# Side-chain requirements of a minibinder for a Bet v I/Major latex protein domain

The site considered here asks a binder to cover nonpolar loop residues, including methionine, valine and prolines, while accommodating exposed backbone groups and the polar side chains of neighbouring helices. It belongs to a Bet v I/Major latex protein domain-containing protein from Marchantiales, and the binder is a helical minibinder of 89 residues. All structures and binding changes described are computational predictions, not experimental observations.

Target sequence: MPTCELEIELGVSASAMWAALKDQNTLFPKLMPGAIASIDIVEGDGGPGSVRLVKFGPMVPDGGHVKQLIVSLDDEGYSAVSEELEGGHLTQFGLTKWMQTLKLIPSGENASKLHICAEYEGGSEESVAKSGEISLQGLNTVFKAVEGYVKSSV

Starting binder: GMSREERRREEREKEEIREIYAQMLEFFVDVAAAVAAGRMTGEEADREIERKEAEMLEKYKDNPRGRRFVRRQARIFRRLIRELLEEMQ

Computed backbone of the complex, before any changes:
Amino acid sequence: MPTCELEIELGVSASAMWAALKDQNTLFPKLMPGAIASIDIVEGDGGPGSVRLVKFGPMVPDGGHVKQLIVSLDDEGYSAVSEELEGGHLTQFGLTKWMQTLKLIPSGENASKLHICAEYEGGSEESVAKSGEISLQGLNTVFKAVEGYVKSSV
Amino acid sequence: GMSREERRREEREKEEIREIYAQMLEFFVDVAAAVAAGRMTGEEADREIERKEAEMLEKYKDNPRGRRFVRRQARIFRRLIRELLEEMQ
């Protein structure tokens, strides 16, 4: 199964970063309205089994949305698994599967490491390899913005 | 039908659109953060947007679709920065 990974060194604690990431429905549209117009829980209470709808902002090519199944949340381990149900990478790159695992690893009092692994299926061989690389590059920008917010909030 | 060569050219143009998006989003996030923190004025942000737009237009001068996309991104960015400044007052 093809995978792609991204690892980001952060100058914030894992717990502070995790708290910000759990507040993404409010925080992300505020920090990057050009990329994210809104995030809503459209099924469930926000825990495992819930469906999250992300509407992309005006800067995103072709616009659109993604619906994500929240597969798991581990507050003690600072990890989350989500799977795209429609839109997002499935539409942009012609994929049949995109499942993403995010994990924060403490590396000091004000330091942590963000690890993201995506598993994907379908699409052409070239499209699949490209989609993983491009997608993780965009996620790096998002998470560095969140890191900046967390630093300014301390 | 489209030829093989034409399809490759269109795919390259789409890839360049994604590259432009990634670069301009990174730029937008940096400028917006500086404005929100009071480190950059609205006038300074406008000058930075103009500089970045000119840079991107030159970088993608052989991609008319890409150049139109750059201009659109800059227009949207100026609007979003104005909205941010209004919210801060």

Mutations are always in the binder. Each design is made from, and compared with, the best design so far.

## Helix 1 and the surface beneath it

Mutating tyrosine 21 to arginine is predicted to destabilize the complex severely. In the starting design, Tyr21 lies against Met59, Val60 and Pro61 of a target loop, whereas with arginine the binder cannot be placed reliably. A flexible, charged side chain is probably a poor substitute for a ring on this nonpolar surface.

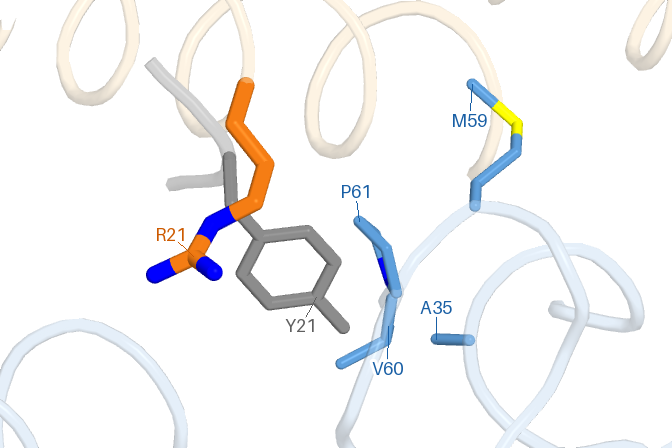
Tyrosine 21 (gray) to arginine (orange), with target Ala35, Met59, Val60 and Pro61 in blue. Here and below, any dashes link polar atoms that lie close in one sampled model; a bond that most other predictions lack is treated as absent in the text.

A design combining isoleucine 17 to valine with glutamate 50 to aspartate is predicted to impair binding. Residue 17 still meets target Pro61, and residue 50, on helix 2, has no lasting target contact in either form. Elsewhere, binder Leu80 loses target Pro33. Neither mutation can be singled out as the cause.

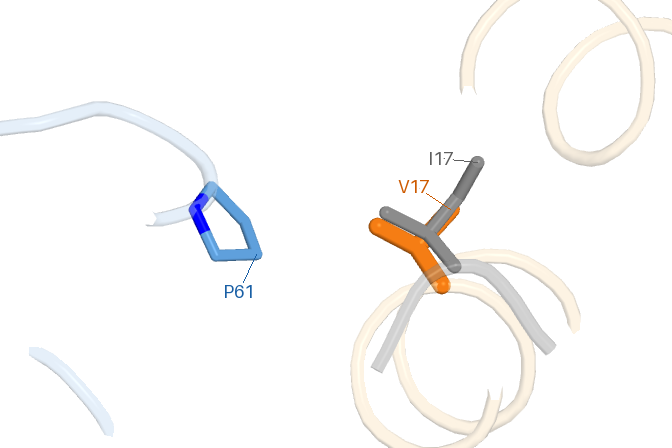
Isoleucine 17 to valine, beside target Pro61.

Valine 29 to glycine is predicted to be strongly deleterious. Valine rests on Thr141 and Ala145 of a target helix, while glycine only grazes target Met32. Binder Leu25 gains target Met32 and Gly138, apparently without making up for the lost packing. Glycine may also loosen helix 1.

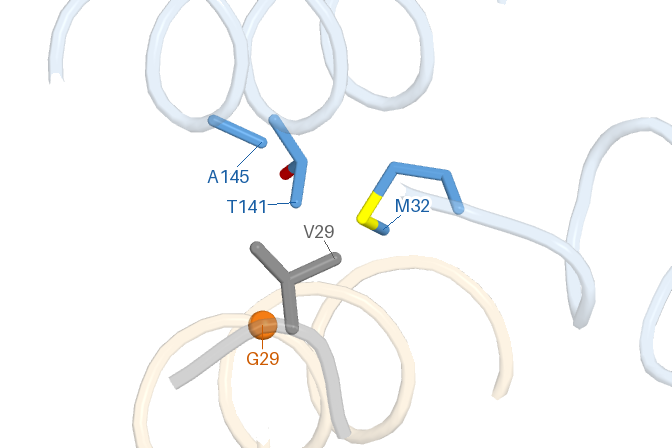
Valine 29 to glycine, with target Met32, Thr141 and Ala145.

Changing leucine 25 to tyrosine is predicted to impair binding greatly. Tyrosine retains the contacts with target Ala35 and Thr141 and adds Met59, but binder Leu80 separates from target Pro33. The larger ring may shift how the binder sits. The starting design remains the best so far.

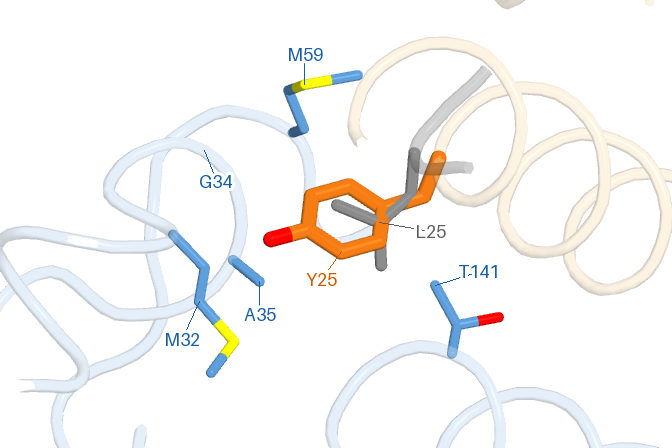
Leucine 25 to tyrosine, near target Ala35, Met59 and Thr141.

Arginine 18 to tryptophan is predicted to stabilize the complex substantially. Arginine only brushes target Gln92, Phe93 and Ile134, whereas tryptophan settles against Val60, Pro61, Gln92 and Ile134. Its broad ring spans the target's loop and helices, plausibly burying nonpolar surface that arginine leaves open. This becomes the best design so far, and Trp18 is carried forward.

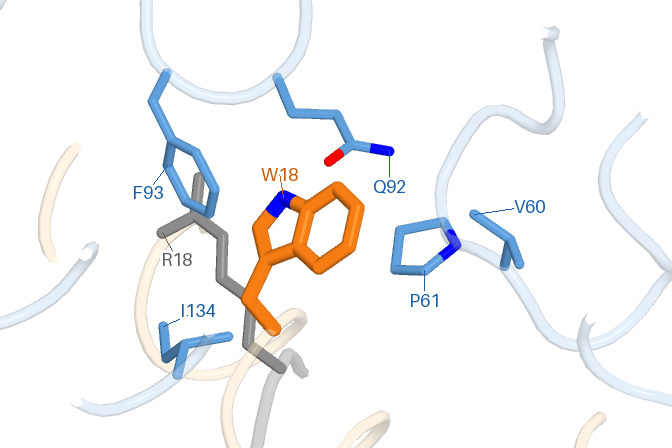
Arginine 18 to tryptophan, among target Val60, Pro61, Gln92, Phe93 and Ile134.

## Around target Met59

On helix 3, isoleucine 76 to phenylalanine is predicted to be highly deleterious. Both side chains contact target Pro58 and Met59, and the ring also reaches Gly34. Binder Phe28, however, loses target Met59, which suggests that the added bulk displaces a neighbour.

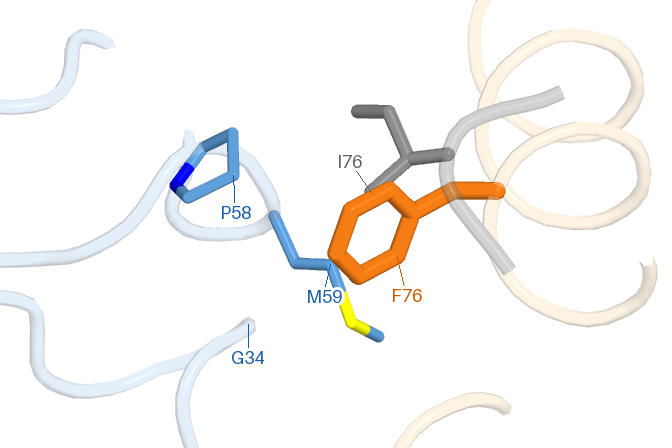
Isoleucine 76 to phenylalanine, with target Gly34, Pro58 and Met59.

Phenylalanine 28 to tyrosine is predicted to be neutral. Either ring lies against target Met59, although with tyrosine, binder Leu25 gives up the Met59 contact it has in the Trp18 design. The hydroxyl brings no evident advantage, and this design is set aside.

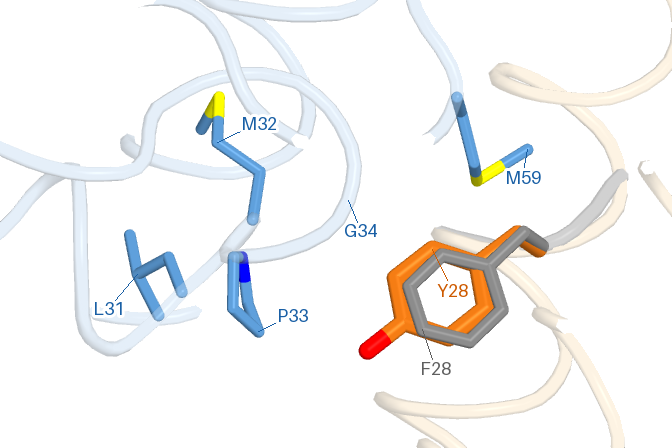
Phenylalanine 28 to tyrosine, near target Met32, Pro33, Gly34 and Met59.

## The middle of helix 1 and the facing target helix

Mutating glutamine 23 to isoleucine is predicted to leave binding unchanged. Both residues merely skim target Gln137, so the position seems too peripheral for a nonpolar side chain to help. Glutamine stays.

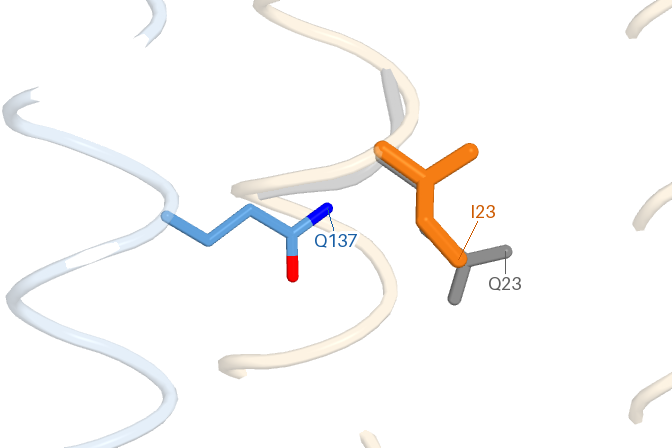
Glutamine 23 to isoleucine, beside target Gln137.

Together, glutamate 19 to lysine and leucine 25 to glutamate are predicted to destabilize the complex. The charge reversal removes a salt bridge to target Lys130. Residue 25 keeps target Thr141 but loses Ala35 and Met59, which are poor partners for a carboxylate. Binder Leu80 gains target Pro58 and Met59, apparently without compensating. Either mutation, or both, could be responsible.

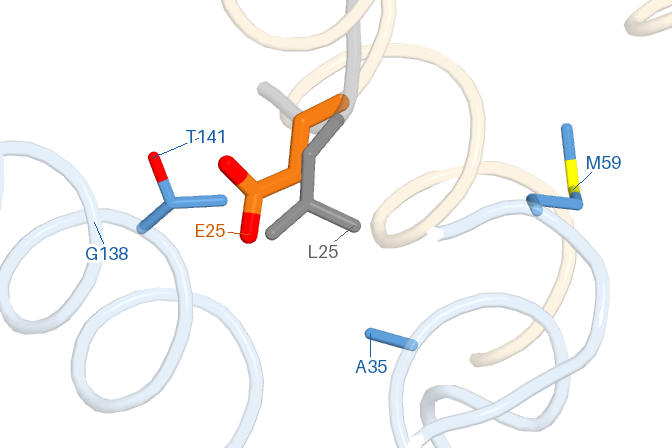
Leucine 25 to glutamate, with target Ala35, Met59, Gly138 and Thr141.

Leucine 25 to tyrosine, now in the presence of Trp18, is predicted to impair binding. The ring keeps target Ala35, Met59 and Thr141 and adds Gly34, so lost contacts do not explain the result. Leucine probably fits this space better even though it touches less of the target.

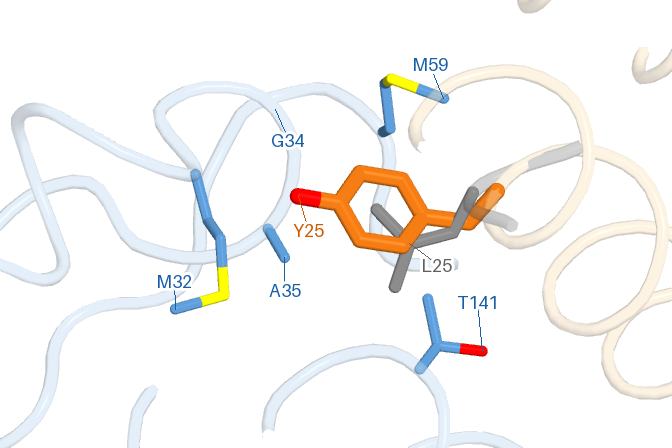
Leucine 25 to tyrosine, near target Gly34, Ala35, Met59 and Thr141.

Glutamate 26 to threonine is predicted to be neutral. Glancing contacts with target Gln137 and Thr141 give way to a hydrogen bond with Thr141. Such a bond may do little more than replace one with water, and the mutation is not kept.

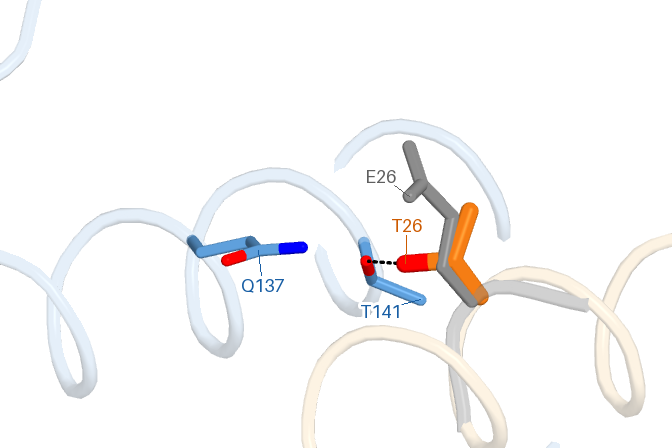
Glutamate 26 to threonine, with target Gln137 and Thr141.

## Where helices 1 and 3 meet the target loops

Pairing tyrosine 21 to valine with leucine 80 to asparagine is predicted to destabilize the complex greatly. Beforehand, Tyr21 covers target Met59, Val60 and Pro61, and Leu80 touches target Pro33. Afterwards, no dependable binding arrangement emerges. The resemblance to the arginine 21 design points to loss of the ring, although the polar asparagine may contribute.

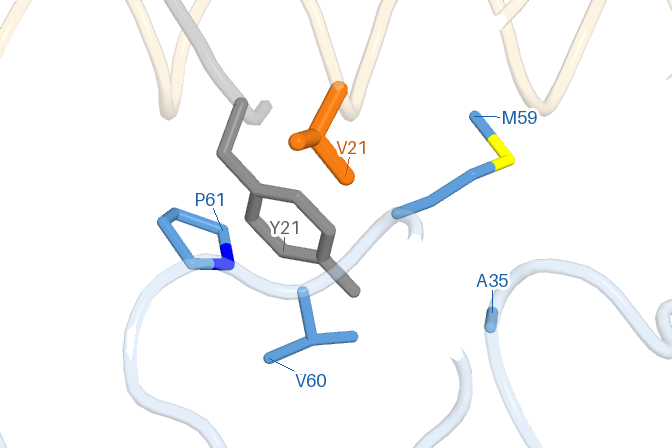
Tyrosine 21 to valine, with target Ala35, Met59, Val60 and Pro61.

Glutamate 26 to lysine with phenylalanine 69 to isoleucine is predicted to be strongly deleterious. Lys26 leans on target Thr141, but Ile69 lacks phenylalanine's contact with target Pro61. Binder Ile17 also loses Pro61, and binder Tyr21 loses target Met59 and Val60, while binder Phe28 and Leu80 gain target Gly34 and Met59, respectively. The Phe69 ring may organize the packing around this loop, though its role is not isolated.

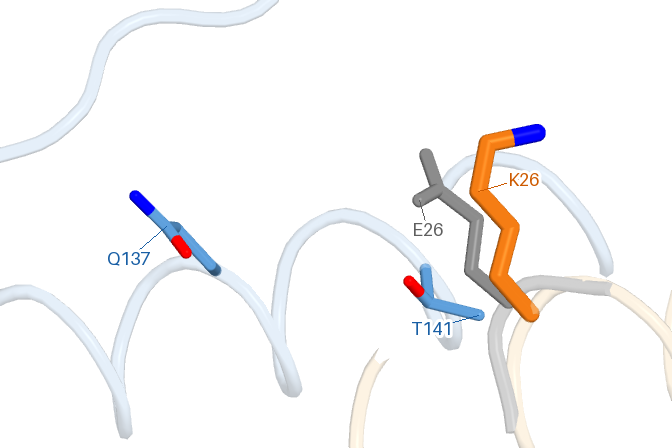
Glutamate 26 to lysine, with target Gln137 and Thr141.

Combining phenylalanine 28 to tyrosine with phenylalanine 77 to isoleucine is predicted to improve binding. Both positions touch target Met59 before and after, so the contacts offer no explanation. Because Tyr28 alone is predicted to be neutral, the gain presumably comes from the smaller Ile77 or from the pair acting together. Both are carried forward in the new best design so far.

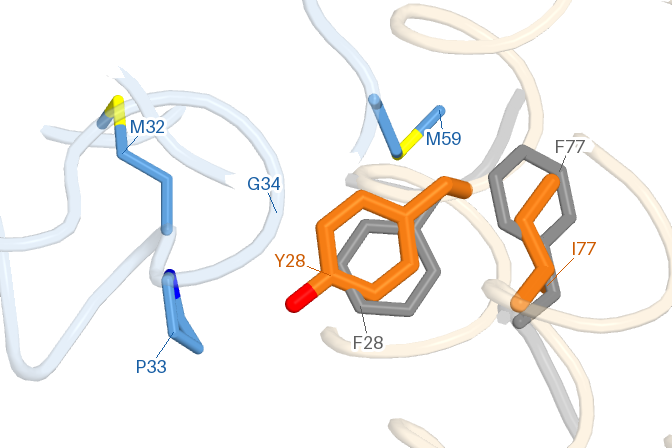
Phenylalanine 28 to tyrosine and phenylalanine 77 to isoleucine, with target Met32, Pro33, Gly34 and Met59.

## Near target Gln137, Pro58 and Ala145

Alanine 22 to proline is predicted to have no appreciable effect on binding. Both residues sit against target Gln137. Binder Tyr28 gains a hydrogen bond to the backbone of target Gly34, while binder Glu15, Trp18 and Leu25 lose target Lys130, Val60 and Ala35, respectively. These changes may offset one another. Proline, which generally strains helices, is not adopted.

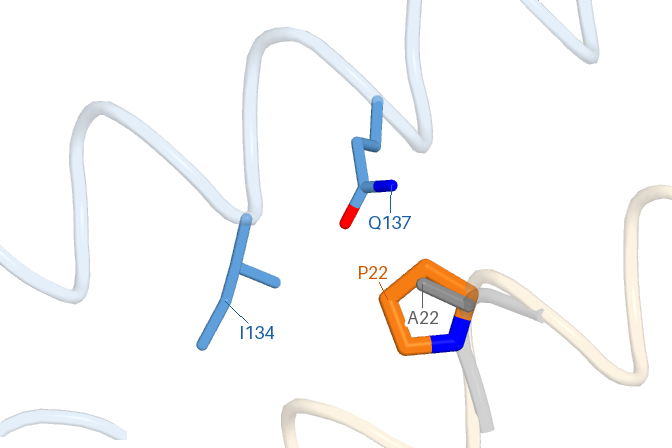
Alanine 22 to proline, beside target Ile134 and Gln137.

Changing arginine 79 to leucine is predicted to be neutral. Arginine hardly reaches target Pro58 and leucine makes no persistent contact, so little seems to be at stake. Arginine is retained.

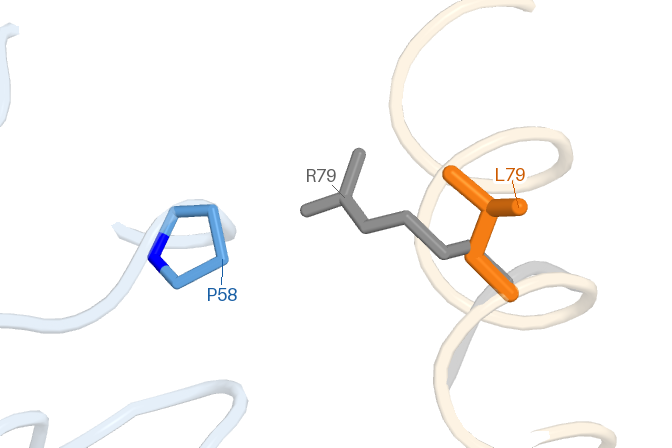
Arginine 79 to leucine, with target Pro58.

Valine 29 to leucine is predicted neither to improve nor to impair binding. Leucine keeps target Ala145 and trades Thr141 for Met32, while binder Glu26 takes up contact with target Thr141. Unlike glycine, either aliphatic residue appears to cover this patch adequately. Valine stays.

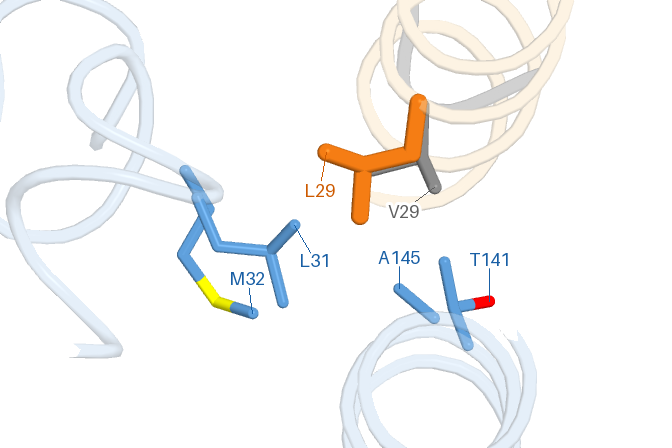
Valine 29 to leucine, with target Leu31, Met32, Thr141 and Ala145.

## The interface as a whole

The best design overall carries arginine 18 to tryptophan, phenylalanine 28 to tyrosine and phenylalanine 77 to isoleucine. Relative to the start, this set is predicted to improve binding greatly, and the interface is modelled with confidence.

Final binder: GMSREERRREEREKEEIWEIYAQMLEFYVDVAAAVAAGRMTGEEADREIERKEAEMLEKYKDNPRGRRFVRRQARIIRRLIRELLEEMQ

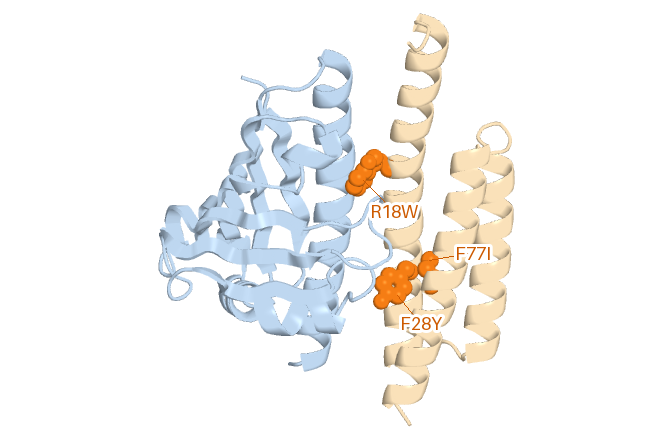
The final complex, with the target pale blue, the binder pale orange and the side chains that differ from the start as orange spheres.

The predictions favor a binder that encloses the target loop from Pro58 to Pro61 in nonpolar side chains. On the binder, this means tryptophan at 18 to link that loop to the target helices, tyrosine at 21 and probably phenylalanine at 69. Aliphatic residues suit the remaining packing: leucine at 25, valine or leucine at 29, isoleucine at 76, and isoleucine at 77 alongside Tyr28. The favored design also keeps binder Glu19 paired with target Lys130, and hydrogen bonds from binder Arg72 and Gln73 to the loop backbone, though none of these is tested separately.

The predictions argue against aromatic bulk at binder positions 25 and 76, glycine at 29, loss of the ring at 21 and, less certainly, charge at 25. They offer little reward for nonpolar residues at the peripheral positions 23 and 79.